The surface that the binder covered was a largely hydrophobic stretch of β-sheet, bordered by helices and an acidic loop, on an ADF-H domain-containing protein from Pentapetalae. The binder was a 126-residue nanobody. Every structure and binding outcome here came from computation rather than experiment.

Target sequence: MDVADQSRTTFHELQRKKTHRYVVFKIDEAKKEVVVEKTGNPAGRYDDFLASLPDNDCRYAVYDFDFVTSENCQKSKIFFVVW

Starting nanobody: QVQLVESGGGPVEAGGSLRLSCAASGRTSGIVAFAWFRQAPGKEREFLSVLHWILGFPSIADSVKGRFTMSRDPAKITVYLQMNGLKPEDTAVYYCAATEPKSRGYIIDEDADYDWGQGTQVTVSS

Co-folded model of the target and the binder:
Amino acid sequence: MDVADQSRTTFHELQRKKTHRYVVFKIDEAKKEVVVEKTGNPAGRYDDFLASLPDNDCRYAVYDFDFVTSENCQKSKIFFVVW
Amino acid sequence: QVQLVESGGGPVEAGGSLRLSCAASGRTSGIVAFAWFRQAPGKEREFLSVLHWILGFPSIADSVKGRFTMSRDPAKITVYLQMNGLKPEDTAVYYCAATEPKSRGYIIDEDADYDWGQGTQVTVSS
Repeated sequence: MDVADQSRTTFHELQRKKTHRYVVFKIDEAKKEVVVEKTGNPAGRYDDFLASLPDNDCRYAVYDFDFVTSENCQKSKIFFVVW
Repeated sequence: QVQLVESGGGPVEAGGSLRLSCAASGRTSGIVAFAWFRQAPGKEREFLSVLHWILGFPSIADSVKGRFTMSRDPAKITVYLQMNGLKPEDTAVYYCAATEPKSRGYIIDEDADYDWGQGTQVTVSS
């Protein structure tokens, strides 16, 4: 299973440039590739991400979670979601 | 049952490098991610990195970013941890871990429900 160039680039945008709240990926069966289906605005919330996922189909996703520690430091945590 | 076997640990001088390997066998078809953790004596287990097995994307903990990288060989169902610029404080048992989706919307992070390897000792001398 290959990963399309756009998929790799989009993941790096989320990870390093923080330009997306989330990225949803799907498998293009004809090409045997992981491709980007859509991205989420950095202002979005987790509920927006969940609402964007199909009820009856599978997806992979990456989500960038921003939070503030008890010491008022902003932090970001990136996690993967299997739908 | 999935089995995870770590290798490549051992003694190394400060400033040196090591590459750890973790080979998976048994029931591997459901694995969606591999992770590396470490545990120094008297300390809590520390998350180092996770790699999404399907996407091939790694994420590295800030404490080791720039020094450690994670990669994979899909044909061998194997992941690697490349450790550069090693310091005495990197001395620990390093654990490979793997996980399968347990639910819809399964979250893969440091708190996922992992299966664990036996660990490999890394000792960094000053």

Residues were numbered sequentially along each chain, without an antibody numbering scheme. In the starting model, the binder's CDR2 lay against the target's F11, F25, Y60 and F80, while CDR3 ran along the target strand containing F80 and V82. Each step altered the current lead, initially the starting nanobody, and was compared with it.

In step 1, the binder bearing L55P/E110R was predicted to bind much less strongly. L55, in CDR2, had rested against the target's F25, V34 and Y60, and E110, in CDR3, had grazed its K77. The variant could not be placed reliably. Proline may have distorted the loop, or arginine may have been repelled by the lysine.

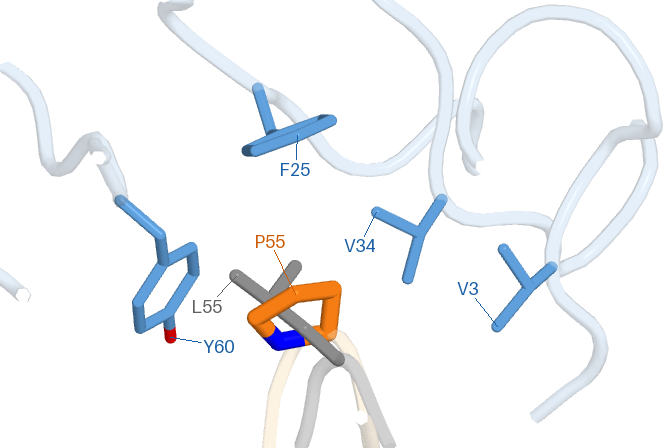
L55P is shown near target V3, F25, V34 and Y60, with the old side chain gray, the new one orange and target residues blue. Here and below, any dashes link polar atoms that lie close in one sampled model; the description keeps to bonds found in a majority of the models.

As far as predicted binding went, S59D/G105R in step 2 was detrimental. The binder's S59 had only brushed target Q15, but its G105 had formed a main-chain hydrogen bond with target V82. No dependable model of the complex emerged. Bringing charge close to a nonpolar surface was a possible cost at either position.

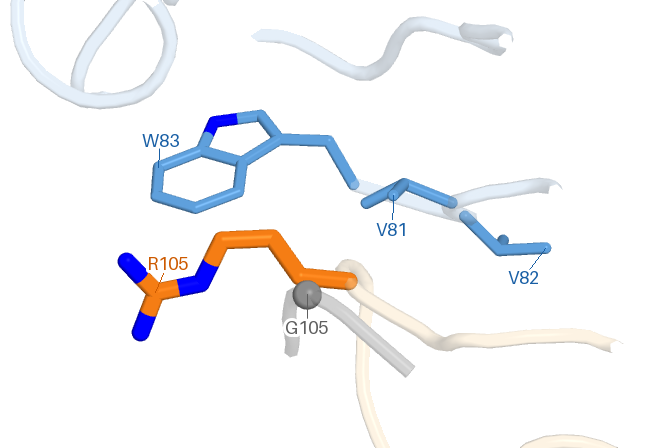
G105R is shown near target V81, V82 and W83, with the variant laid onto the earlier design's pose.

Step 3 brought R104P/D109T, which worsened predicted binding. In CDR3, R104 had hydrogen-bonded to the backbone of target P54, D55 and D57 and leaned against W83, while D109 had formed a salt bridge with target K77. The new arrangement was uncertain, but proline could not supply those hydrogen bonds, nor threonine that charge.

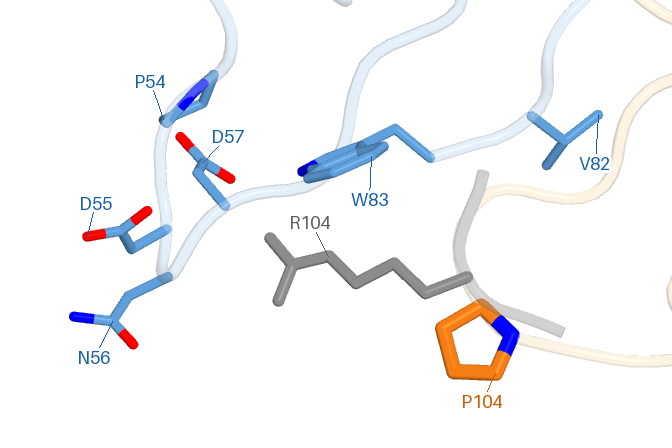
R104P is shown beside the target's P54–D57 loop, V82 and W83.

With P58T/R104I in step 4, the binder was expected to bind more loosely. Its P58 had made a backbone hydrogen bond to target Q15, and isoleucine lacked the polar tip with which R104 had reached the target's acidic loop. Again the binding geometry was unresolved, and this pair alone could not separate the two effects.

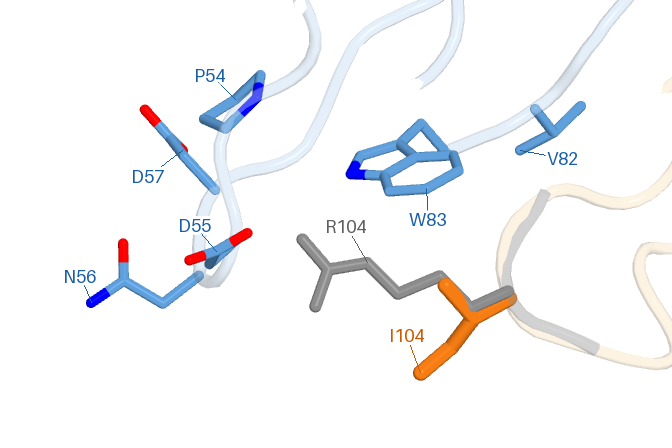
R104I is shown beside the target's P54–D57 loop, V82 and W83.

Bearing F57D/I108L in step 5, the binder was predicted to bind with about unchanged strength, and the lead stayed as it was. Its F57 had nestled among target V3, R8, F11, F25 and F80. In a shifted pose, the aspartate still touched F11, hydrogen-bonded to H12 and Q15, and formed a salt bridge with R16. The binder's L108 touched target F80 but lacked the main-chain hydrogen bond of I108, and CDR2 gave up some contact with target Y60 and V34. New polar bonds apparently offset these losses.

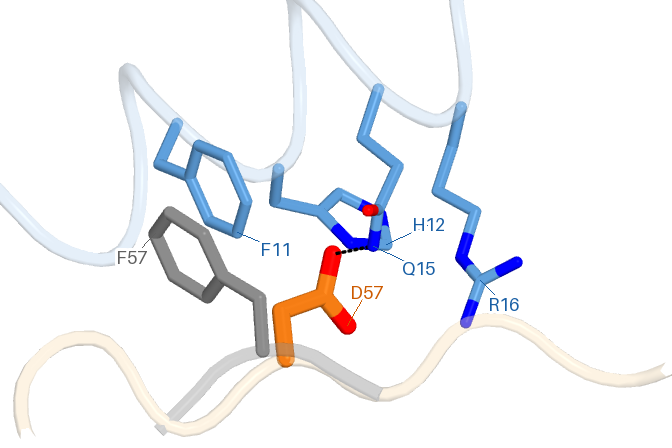
F57D is shown with target F11, H12, Q15 and R16, with the old binder laid onto the new pose.

For modelled binding, F57N/I108Q in step 6 was unfavorable, and no trustworthy placement was found. Both substitutions put amides where hydrophobic side chains had met target F80. Unlike aspartate, asparagine could not form a salt bridge with target R16, which might explain the contrast with step 5, although position 108 also differed.

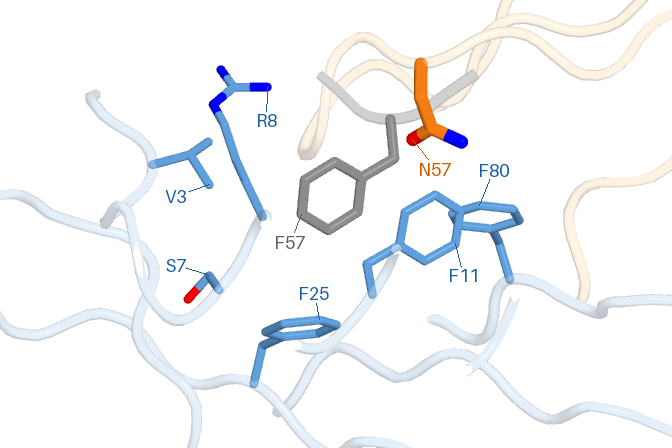
F57N is shown near target V3, S7, R8, F11, F25 and F80.

Step 7 tested H52F, which improved predicted binding and gave a new lead. The CDR2 histidine had lain against target Y60 and F80, and phenylalanine kept these contacts while also reaching V82. Nearby, the binder's V50 met target F80 and its I54 met V34, though L55 left Y60. Because this substitution came alone, the gain was its own, probably because a nonpolar ring suited the hydrophobic sheet better than a polar one.

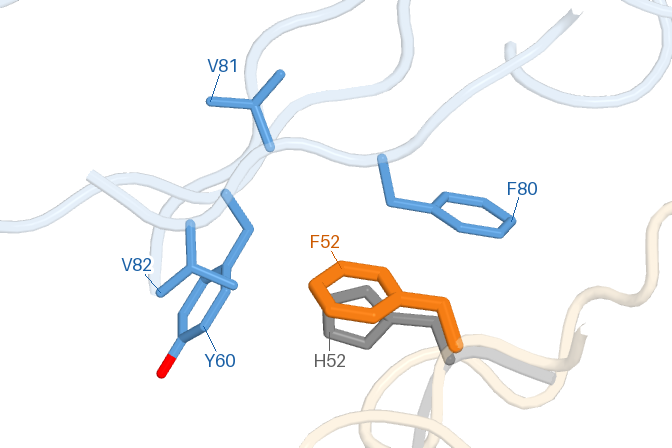
H52F is shown against target Y60, F80, V81 and V82.

Once F52T/Y106K was introduced in step 8, the binder was expected to bind far more loosely. Threonine removed the ring that had spanned target Y60, F80 and V82, and lysine replaced a CDR3 tyrosine whose backbone had paired with V82. The variant had no convincing docked structure. The loss of the ring at 52 fitted the lesson of step 7, but the lysine could also have contributed.

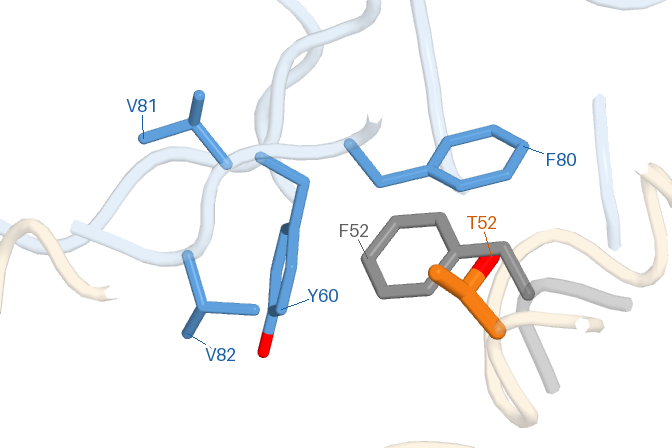
F52T is shown near target Y60, F80, V81 and V82.

The binder bearing V32E/G105L, in step 9, was predicted to bind much more strongly and became the current lead. In CDR1, E32 kept the valine's contact with target V82 and added Y60. In CDR3, L105 lay against target L50 and W83, in place of the glycine's main-chain bond to V82. The binder's I107 also gained target V81, while R104 lost some contact with D55. Leucine plausibly filled a hydrophobic space that glycine had left empty, though neither substitution was tested alone.

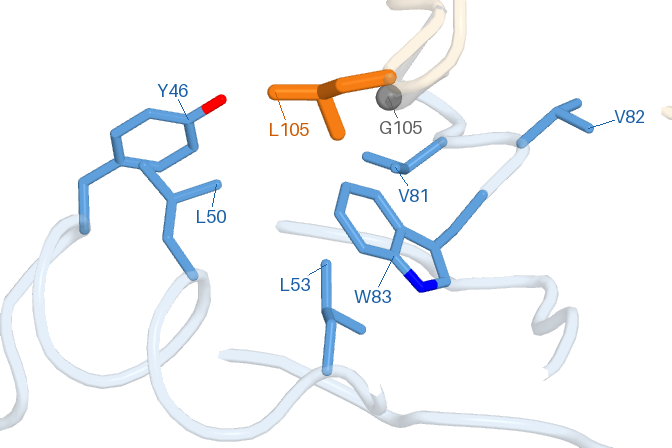
G105L is shown among target Y46, L50, L53, V81, V82 and W83.

In terms of predicted binding, P58G/E110W in step 10 was detrimental. Glycine lost the proline's backbone bond to target Q15, although the binder's S59 picked up a bond to that residue. Tryptophan merely leaned on target K77, with which E110 had by then formed a salt bridge. The binder's F52 also slipped from target Y60 and V82 toward F11. A looser CDR2, the lost charge pair, or both could have been responsible.

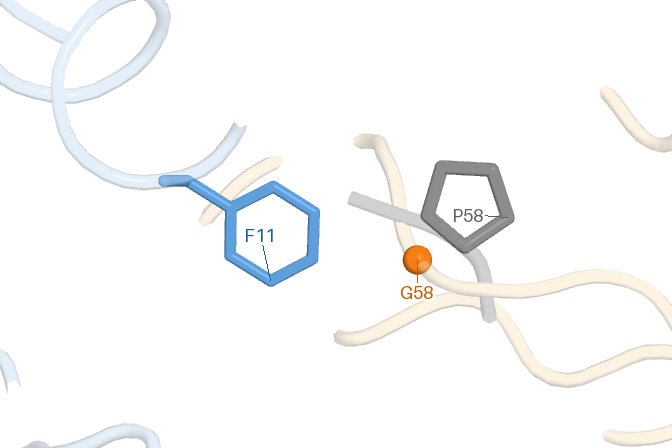
P58G is shown near target F11.

Step 11 introduced F57I/L105F, which greatly worsened modelled binding. Isoleucine kept the contacts of F57 with target R8 and F11 but lost V3, S7 and F25. Phenylalanine at 105 reached further than leucine, adding target F49, L53 and V81, while the binder's I107 lost V81. More contacts at one position thus did not ensure a better design. The first site may have been underfilled, or the second crowded.

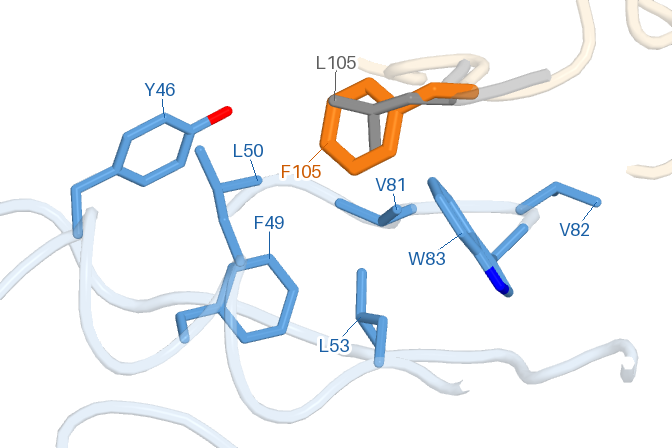
L105F is shown among target Y46, F49, L50, L53, V81, V82 and W83.

With S59E in step 12, the binder was expected to bind about as before, and the lead was unchanged. Serine had only skimmed target Q15, I78 and F80, whereas glutamate hydrogen-bonded to Q15 and rested on I78. The cost of drawing a charge partly out of water may have cancelled the benefit.

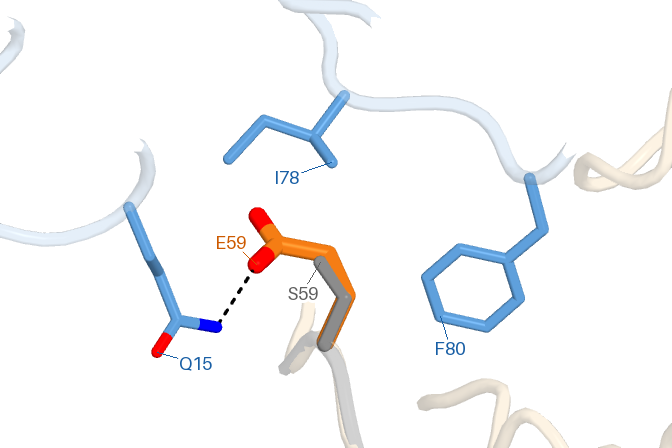
S59E is shown with target Q15, I78 and F80.

Bearing A33G/V50T in step 13, the binder was predicted to bind more strongly, and both substitutions entered the lead. Position 33, in CDR1, had no persistent target contact before or after, and T50, in CDR2, touched target F80 as valine had. Elsewhere, the binder's F52 gained target V62, its F57 and S59 settled against F80, and its E32 left Y60. The direct contacts did not explain the gain, which may have reflected a subtle reseating of CDR2.

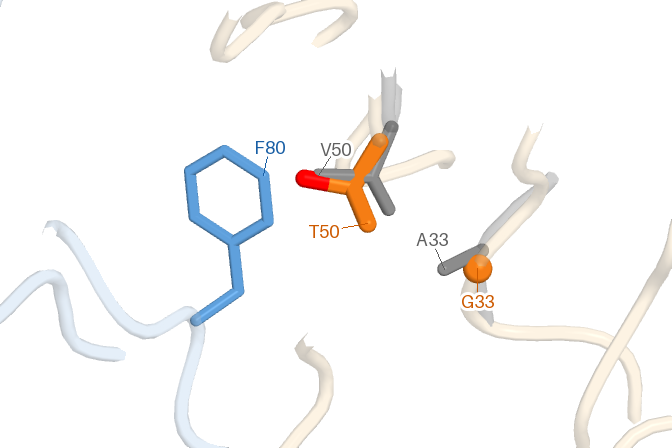
V50T and A33G are shown with target F80.

As far as predicted binding went, P58T/D111N in step 14 was neutral and was not kept. Threonine preserved the backbone hydrogen bond to target Q15, and neither residue at CDR3 position 111 engaged the target steadily. The binder's F57 lost target V3 and S7 at no evident cost.

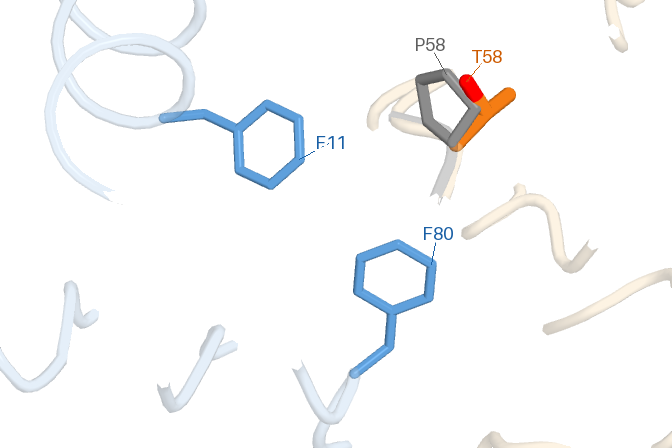
P58T is shown near target F11 and F80.

Step 15 took P58T alone, which left predicted binding much as it was and the lead unchanged. The bond to target Q15 survived, and the binder's F57 lost only V3. A main-chain bond evidently did not require proline. This suggested that R104I had been the costlier substitution in step 4, albeit in an earlier lead.

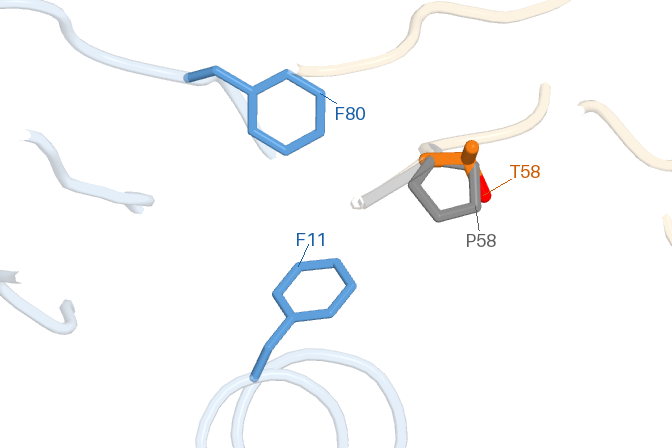
The single substitution P58T is shown near target F11 and F80.

Once S59L/I108S was made in step 16, the binder was expected to bind far more loosely. Leucine added target I78 to the serine's contact with F80, but the neighboring P58 lost its bond to target Q15, and F57 lost target S7. The binder's S108 kept the main-chain bond to F80 without the isoleucine's hydrophobic contact. Uncovering that ring was a plausible cause, as was disturbing CDR2.

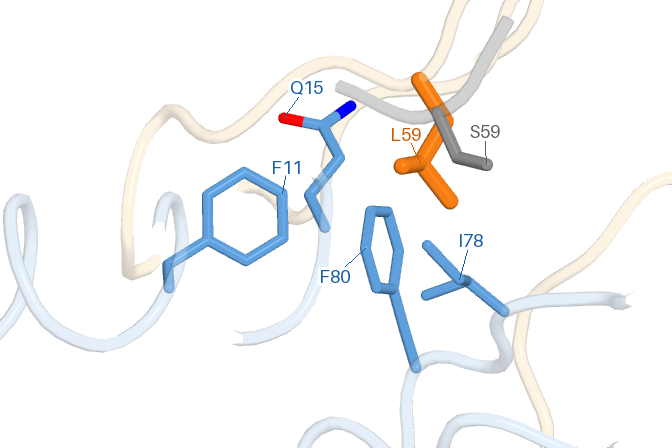
S59L is shown near target F11, Q15, I78 and F80.

In step 17, the binder bearing R104E was predicted to bind much less strongly. Arginine had hydrogen-bonded to the backbone of target D55 and D57 and lain against W83, whereas glutamate only grazed V82 and W83. It could not donate those bonds, and its negative charge was probably unwelcome beside an acidic loop. This single substitution supported the view that losing arginine had also hurt in steps 3 and 4.

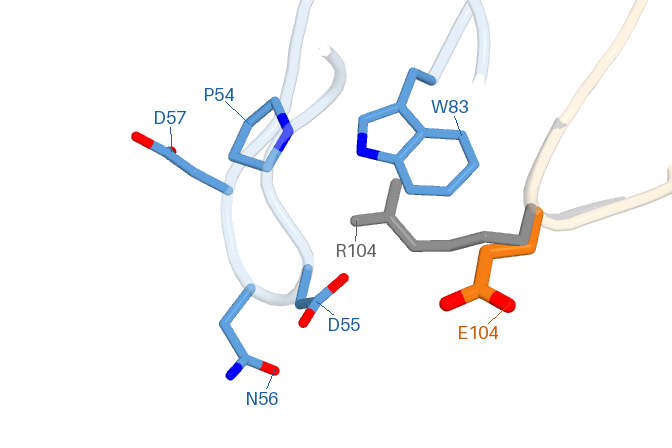
R104E is shown beside the target's P54–D57 loop and W83.

The best design was therefore the lead from step 13, carrying V32E/A33G/V50T/H52F/G105L. It was predicted to bind far better than the starting nanobody, and its interface was modelled with confidence.

Final nanobody: QVQLVESGGGPVEAGGSLRLSCAASGRTSGIEGFAWFRQAPGKEREFLSTLFWILGFPSIADSVKGRFTMSRDPAKITVYLQMNGLKPEDTAVYYCAATEPKSRLYIIDEDADYDWGQGTQVTVSS

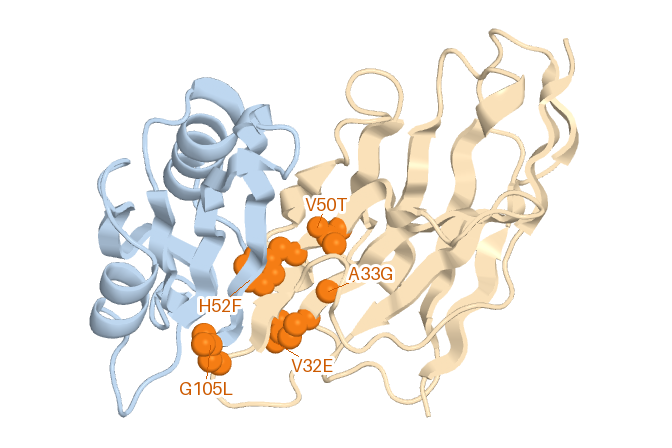
The whole final complex is shown with the target pale blue, the binder pale orange and the side chains that differ from the start as orange spheres.

Overall, the predictions favored hydrophobic cover for the target's sheet with polar anchors at its margins. The clearest preferences in the binder were phenylalanine at 52, over target Y60, V62, F80 and V82, and arginine at 104, bonding to the acidic loop. On evidence from paired substitutions, they also favored leucine at 105 against target L50 and W83, and a hydrophobic side chain at 108 over F80. The binder's L55 and F57 covered the patch around target F25, though aspartate at 57 was tolerated in a shifted pose. Main-chain bonds from binder positions 106 and 108 to target V82 and F80, and a salt bridge to K77, secured CDR3. E32, G33 and T50 accompanied gains without proven individual roles, while 58 accepted threonine and 59 glutamate. The predictions argued most directly against an acid at 104, and more tentatively against proline at 55, small or polar residues at 52 and 108, and side chains bulkier than leucine at 105.